# Mutating an antibody Fv against an ArsR/SmtB family transcription factor

Target, an ArsR/SmtB family transcription factor from Actinomycetes: MDGDRSPTGFRLDASSLRVLAHPLRSRLLSALRTGGPATATDLASRLGTNTGATSYHLRKLESVGLVVDTEEGEGRRRLWRAST

Starting Fv, numbered sequentially along each chain: VH: QVQLQQSDAELVKPGASVKISCKASGYNVEIYNFHWVKQKPEQGLEWIGYIRLEDGYIKYNEKFKGKATLTADKSSSTAYMQLNSLTSEDSAVYFCKMGKLSYWGQGTTLTVSS VL: DIVMTQSQKFMSTSLGNRVSVTCKASQNVDERVAWFQQKPGQSPKTLIYSADMRESGVPDRFTGSGSGTDFTLTINNVQSEDLAEYFCQQDWSYPLTFGGGTKLEIK

Modelled complex:
Amino acid sequence: MDGDRSPTGFRLDASSLRVLAHPLRSRLLSALRTGGPATATDLASRLGTNTGATSYHLRKLESVGLVVDTEEGEGRRRLWRAST
Amino acid sequence: QVQLQQSDAELVKPGASVKISCKASGYNVEIYNFHWVKQKPEQGLEWIGYIRLEDGYIKYNEKFKGKATLTADKSSSTAYMQLNSLTSEDSAVYFCKMGKLSYWGQGTTLTVSS
Amino acid sequence: DIVMTQSQKFMSTSLGNRVSVTCKASQNVDERVAWFQQKPGQSPKTLIYSADMRESGVPDRFTGSGSGTDFTLTINNVQSEDLAEYFCQQDWSYPLTFGGGTKLEIK
């Protein structure tokens, strides 16, 4: 747990920890942090899973602010990145 | 957590220009895109474009190129939309919003009256 | 441009009923659809994103469904505060486009 957060403390709250308990979601976040922006298709290939499941979990991470839909690219070319 | 505060309503004459502001406050607002949306009375919503505060990248709806100019001031976390050569068709409420988050500004009413 | 069609401009219902607002995309948008609620004189509020993901703070009685071209916002147990206009929006392709809106009334 990262304890050196801003005054809001939002980044490491209970809902963020719950979302990261899922193994695929923590792997997705790690991949984006180390590899930079990527499509759901690319992430699915790298992690040995399918694009549908990957997209679902990326949306879960987005819902707690851990990743961002960059809004670059269209359709399945849409790039995701980790939040700073 | 994030709040978007837009500038006040404007009453202007045809042919003029106006610049609407949208100031963001809250955690880490620089990583999000600021979208602009037009809503005419009794009509639907039209997406104008967005500006990415982080690096100034802009994407326009082609329909609004030339009408709208998007800019931003990173140091004040404020996005701007300038509307040029105003006509009565530009009378509308203009909203800013942050990307896919649920944060919408309160809207800025523009009335173009001859 | 992708056209988002909400064929019902008005819907009327009674408190406690279930209503479904529909939205059809002119081409495949996968799950890239959001739903907004706009009460008179107010800014839109996001209810649903990615077709079926409920935004934080939105009551469970709002559910989204669909993929591809056909999307539905379902409001169960309609409450008086649900009187509003509902818009769908796609973010699959630029320009981003909205449906024409559906006004919900309670008799």

Every structure and outcome here was computed, and none was measured.

## Light-chain S93A

Light-chain S93A left predicted binding essentially unchanged, so the starting Fv remained the baseline. In CDR-L3, Ser93 had hydrogen-bonded to target Glu74, whereas alanine, lacking a hydroxyl, only grazed it. That bond appeared dispensable.

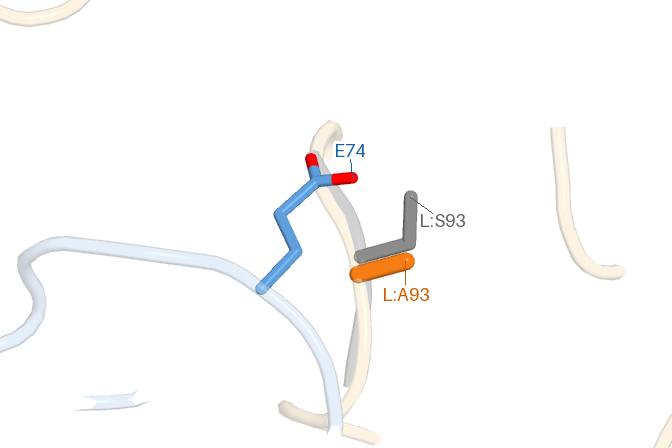
Light-chain S93A beside target Glu74, with the old side chain in gray, the new one in orange and target residues in blue. Each close-up shows one of several predicted models, with close polar atoms joined by dashes; the text follows the consensus of the predictions, so the two can differ.

## Heavy-chain Y27S

Heavy-chain Y27S gave no clear predicted gain or loss and was not kept. Tyr27 in CDR-H1 had only brushed target Thr8, and serine made no lasting contact. The pose shifted: light-chain Met53 met target Tyr56, while heavy-chain Ile31 lost its backbone hydrogen bond to target Arg81 and light-chain Glu31 stopped resting on target Arg59.

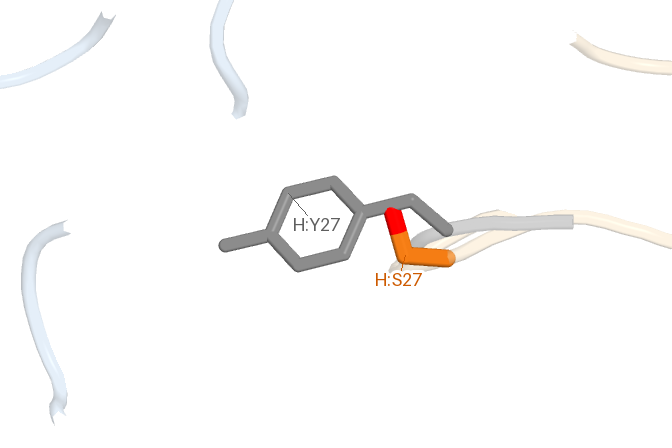
Heavy-chain Y27S, with the old binder overlaid on the new pose and no target residue near enough to draw.

## Light-chain W92Y

With light-chain W92Y, predicted binding was about the same, and the baseline stood. Trp92 in CDR-L3 had lain against target Gly75 and Arg76. The smaller tyrosine gave up the Arg76 contact but kept both the packing and the backbone hydrogen bond with Gly75, which may have mattered more.

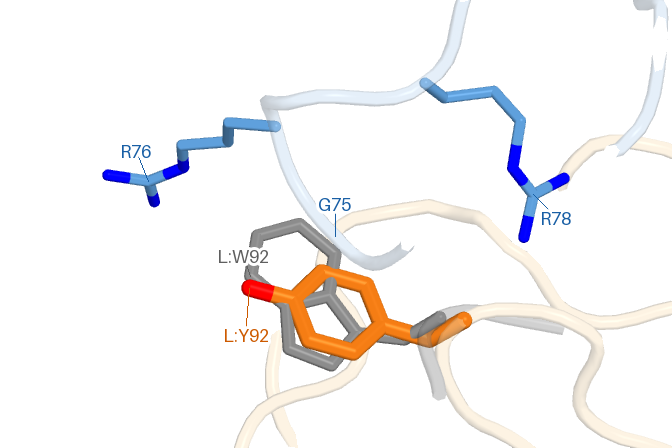
Light-chain W92Y with target Gly75, Arg76 and Arg78.

## Light-chain Y94K

The light-chain Y94K candidate was a comparable predicted binder and was set aside. Like tyrosine, lysine at this CDR-L3 position hydrogen-bonded to the backbone of target Glu71 and, through its own backbone, to target Glu74. Packing against Glu74 disappeared, perhaps offset by a new salt bridge between light-chain Asp91 and target Arg78.

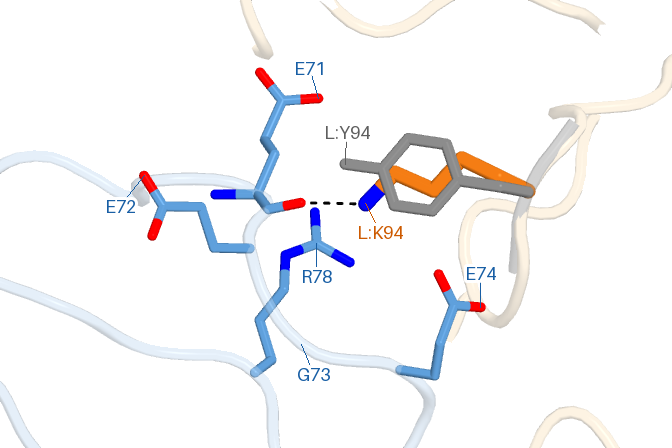
Light-chain Y94K with target Glu71, Glu72, Gly73, Glu74 and Arg78.

## Light-chain S50Y

Light-chain S50Y produced a predicted gain and became the baseline. Ser50 in CDR-L2 had rested only against target Arg59. Tyrosine kept that contact, reached target Trp80 and hydrogen-bonded to target Glu62 and Asp69. The site probably suited a long aromatic side chain with a polar tip: the ring could lie against arginine and tryptophan while the hydroxyl reached the carboxylates, linking a target helix to the neighboring strands.

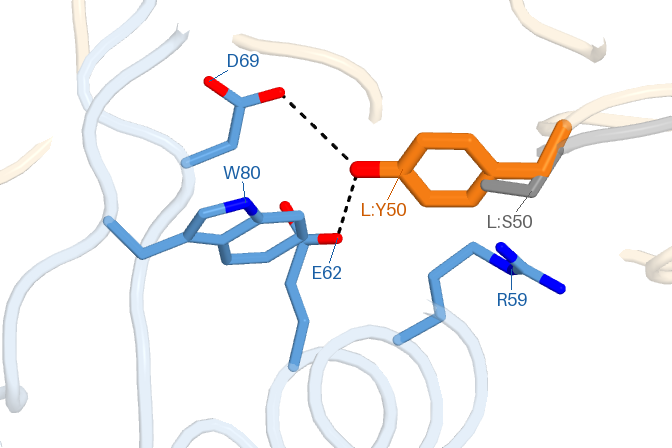
Light-chain S50Y with target Arg59, Glu62, Asp69 and Trp80.

## Light-chain R32Y

Light-chain R32Y caused a large predicted loss and was rejected. In the new baseline, Arg32 of CDR-L1 formed a salt bridge with target Asp69 and lay against target Arg78 despite their shared charge. Tyrosine merely skimmed target Ser55 and Gly75. Nearby, light-chain Glu31 lost a salt bridge to target Arg59, and light-chain Tyr50 lost its hydrogen bond to target Glu62, suggesting that the disturbance spread beyond the mutated residue.

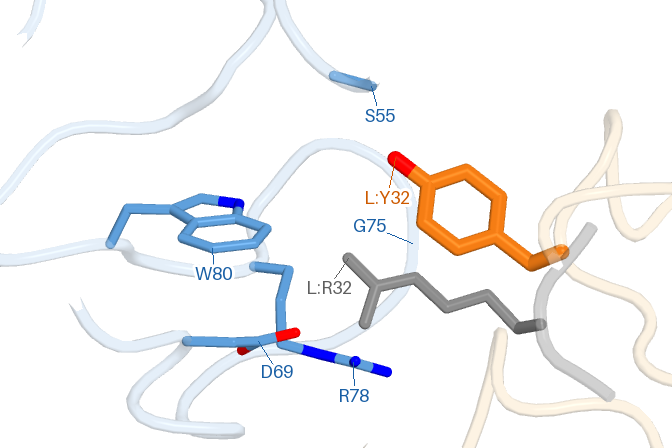
Light-chain R32Y with target Ser55, Asp69, Gly75, Arg78 and Trp80.

## Heavy-chain I31T

Heavy-chain I31T made little difference to predicted binding and was not carried forward. Ile31 in CDR-H1 had made glancing contacts with target Val68, Arg81, Ser83 and Thr84. With threonine, the binder's backbone hydrogen-bonded to Arg81. The starting Fv had made that bond with isoleucine, so it did not require a polar side chain.

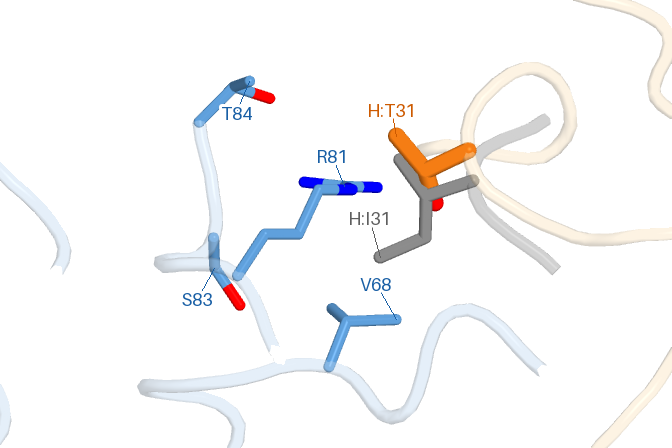
Heavy-chain I31T with target Val68, Arg81, Ser83 and Thr84.

## Light-chain R32L

The light-chain R32L candidate was a poorer predicted binder, and Arg32 stayed. Leucine could not pair with target Asp69 and scarcely reached target Arg78. Light-chain Asp91 gained a salt bridge to Arg78, but light-chain Glu31 lost its own to target Arg59. A shorter, hydrophobic side chain seemed a poor match for these charged surroundings.

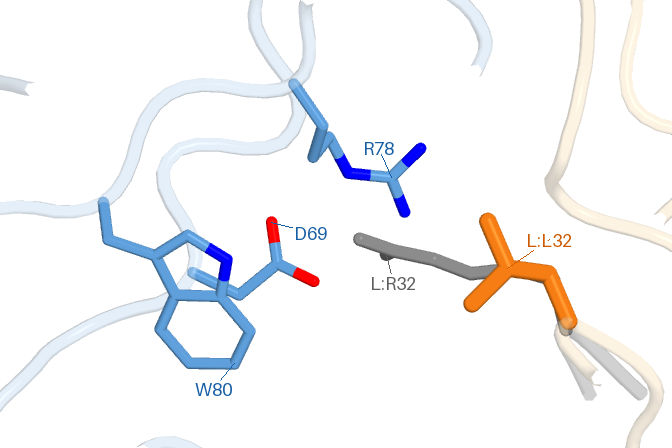
Light-chain R32L with target Asp69, Arg78 and Trp80.

## Heavy-chain G99N

Predicted binding held roughly level with heavy-chain G99N, leaving the baseline in place. Gly99 in CDR-H3 had hardly contacted target Glu71, while asparagine pressed against it and formed a hydrogen bond. However, Glu71 now also sat near the negatively charged light-chain Asp91, which may have canceled the benefit.

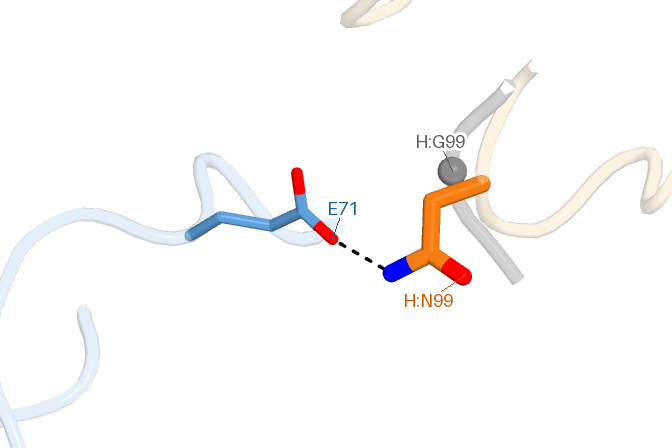
Heavy-chain G99N beside target Glu71.

## Light-chain R32N

Predicted binding was weaker with light-chain R32N, which was discarded. Asparagine held no stable target contact, giving up arginine's interactions with target Asp69 and Arg78. As with R32Y, light-chain Glu31 and Tyr50 lost their bonds to target Arg59 and Glu62, respectively. Aromatic, aliphatic and small polar replacements had all fallen short, pointing to arginine's reach, its charge or both.

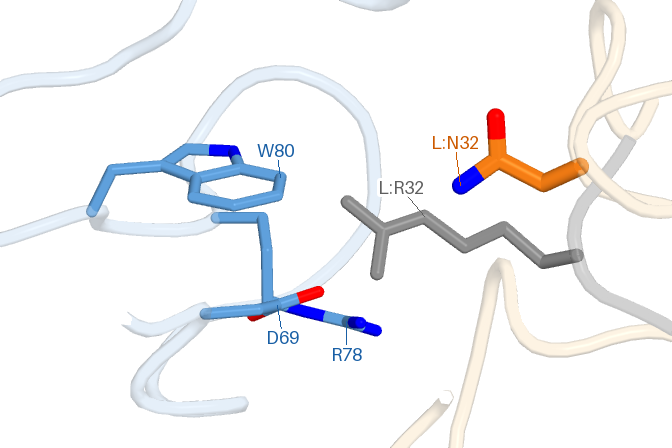
Light-chain R32N with target Asp69, Arg78 and Trp80.

## Light-chain D30P

Light-chain D30P was neutral for predicted binding and was not adopted. Asp30 in CDR-L1 had formed a salt bridge with target Arg76, whereas proline made no persistent contact. Light-chain Arg32 and Met53 also lost their packing against target Arg78 and Arg59, respectively. The contacts did not explain why these losses were tolerated.

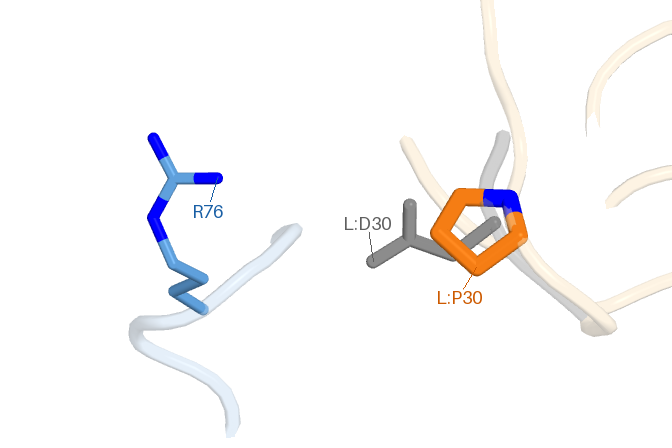
Light-chain D30P near target Arg76.

## Light-chain Y50F

Light-chain Y50F brought a predicted loss, so tyrosine was retained. Phenylalanine lay against target Ser55 and Arg59, but without the hydroxyl it could not hydrogen-bond to target Glu62 or Asp69. The contact with target Trp80 also went, as did the salt bridge from light-chain Glu31 to Arg59. The hydroxyl probably helped position the ring as well as supplying bonds.

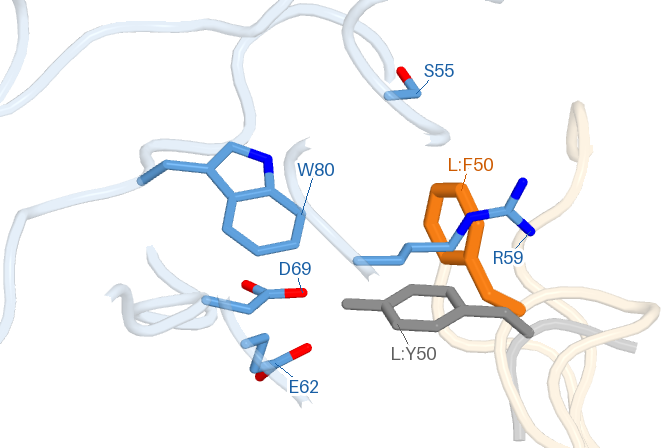
Light-chain Y50F with target Ser55, Arg59, Glu62, Asp69 and Trp80.

## Heavy-chain N33R

Heavy-chain N33R made the Fv a poorer predicted binder and was dropped. Asn33 in CDR-H1 had hydrogen-bonded to target Glu71 and the backbone of target Thr70. Arginine kept the Thr70 bond and the packing against Glu71, but traded the Glu71 hydrogen bond for a salt bridge with target Glu72. Heavy-chain Arg52 had paired with Glu72 in the starting Fv, so another positive partner may have added little.

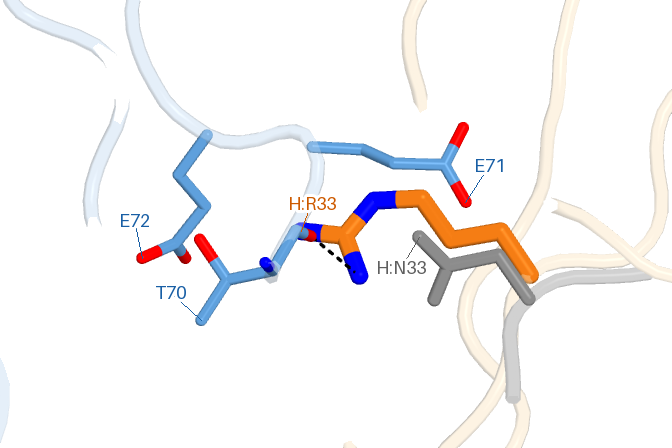
Heavy-chain N33R with target Thr70, Glu71 and Glu72.

## Light-chain Y50N

With light-chain Y50N, predicted binding was weaker, and the baseline held. Asparagine retained only the packing against target Arg59, much like the original serine, and light-chain Arg32 lost its salt bridge to target Asp69. Although polar, asparagine was apparently too short to reach target Glu62, Asp69 and Trp80 as tyrosine had.

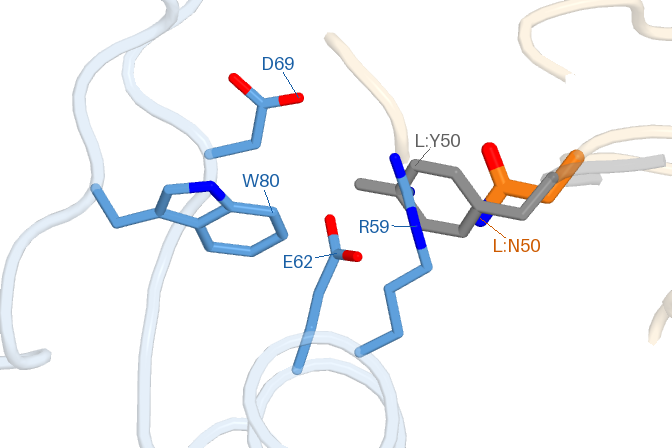
Light-chain Y50N with target Arg59, Glu62, Asp69 and Trp80.

## Light-chain L96Y

Light-chain L96Y made predicted binding stronger and joined S50Y in the baseline. Leu96 in CDR-L3 had made no consistent target contact, whereas tyrosine extended a hydroxyl to hydrogen-bond with target Glu71. Heavy-chain Tyr32 also settled against target Val68.

These additions seemed to outweigh the new proximity of light-chain Asp91 to Glu71 and the loss of the salt bridge from light-chain Arg32 to target Asp69. Arg32's value therefore might not have rested on that bridge alone.

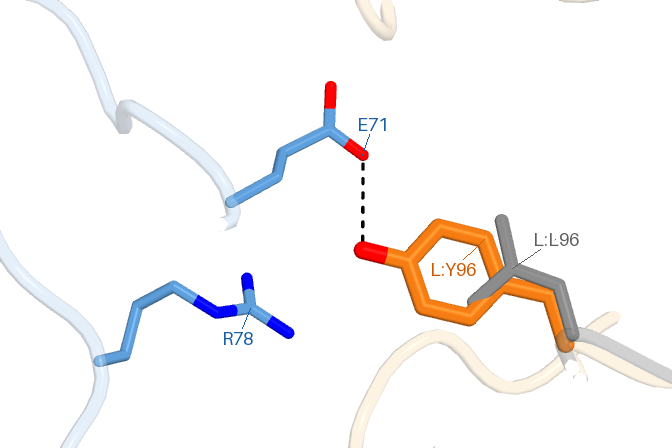
Light-chain L96Y with target Glu71 and Arg78.

## Light-chain Y50K

Light-chain Y50K led to a large predicted loss and was rejected. Tyr50 had been nestled against target Arg59, Glu62 and Trp80, hydrogen-bonding to Glu62 and Asp69. With lysine, the complex could not be modeled reliably, so no new contacts could be read. Losing the ring and placing a positive charge near Arg59 were plausible but unconfirmed causes.

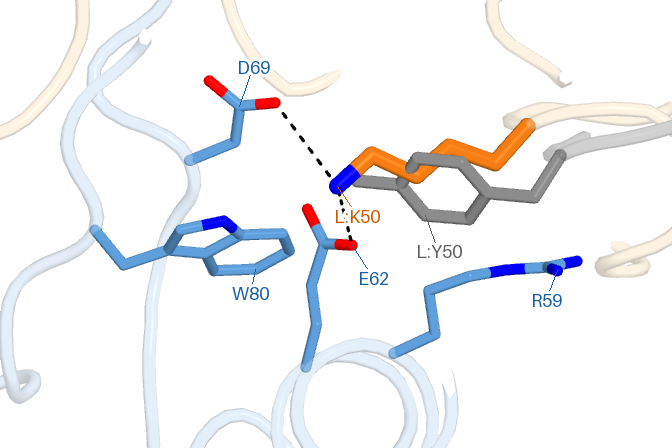
Light-chain Y50K with target Arg59, Glu62, Asp69 and Trp80.

## The resulting Fv

The best candidate combined light-chain S50Y and L96Y. It was a far better predicted binder than the starting Fv, and its interface was modeled with confidence.

Final sequence: VH: QVQLQQSDAELVKPGASVKISCKASGYNVEIYNFHWVKQKPEQGLEWIGYIRLEDGYIKYNEKFKGKATLTADKSSSTAYMQLNSLTSEDSAVYFCKMGKLSYWGQGTTLTVSS VL: DIVMTQSQKFMSTSLGNRVSVTCKASQNVDERVAWFQQKPGQSPKTLIYYADMRESGVPDRFTGSGSGTDFTLTINNVQSEDLAEYFCQQDWSYPYTFGGGTKLEIK

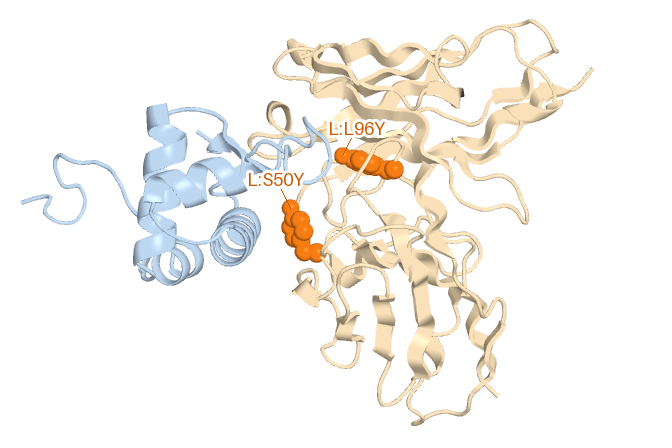
The whole final complex, with the target in pale blue, the binder in pale orange and the side chains that differ from the start as orange spheres.

## What this target wants from a binder

The predictions favored tyrosines that reached the target's acidic side chains. Light-chain position 50 needed both ring and hydroxyl to engage target Arg59, Glu62, Asp69 and Trp80; serine, phenylalanine, asparagine and lysine all fared worse. At light-chain position 96, tyrosine added a hydrogen bond to target Glu71, which was also held by heavy-chain Asn33, His35 and Tyr50 and by light-chain Tyr94.

The predictions also favored keeping the long, positive Arg32 of the light chain beside target Arg78, and the compact amide of heavy-chain Asn33 at target Thr70 and Glu71. Heavy-chain Arg52, Glu54 and Lys100 formed salt bridges with target Glu72, Arg81 and Asp69, respectively, although their importance went untested. Light-chain positions 30, 92, 93 and 94 and heavy-chain positions 27, 31 and 99 each tolerated the substitution tried, without a predicted gain.

The changes to avoid, on these predictions, were replacing light-chain Tyr50, especially with lysine; putting an uncharged residue, especially tyrosine, at light-chain position 32; and exchanging heavy-chain Asn33 for arginine, even though it offered a new salt bridge.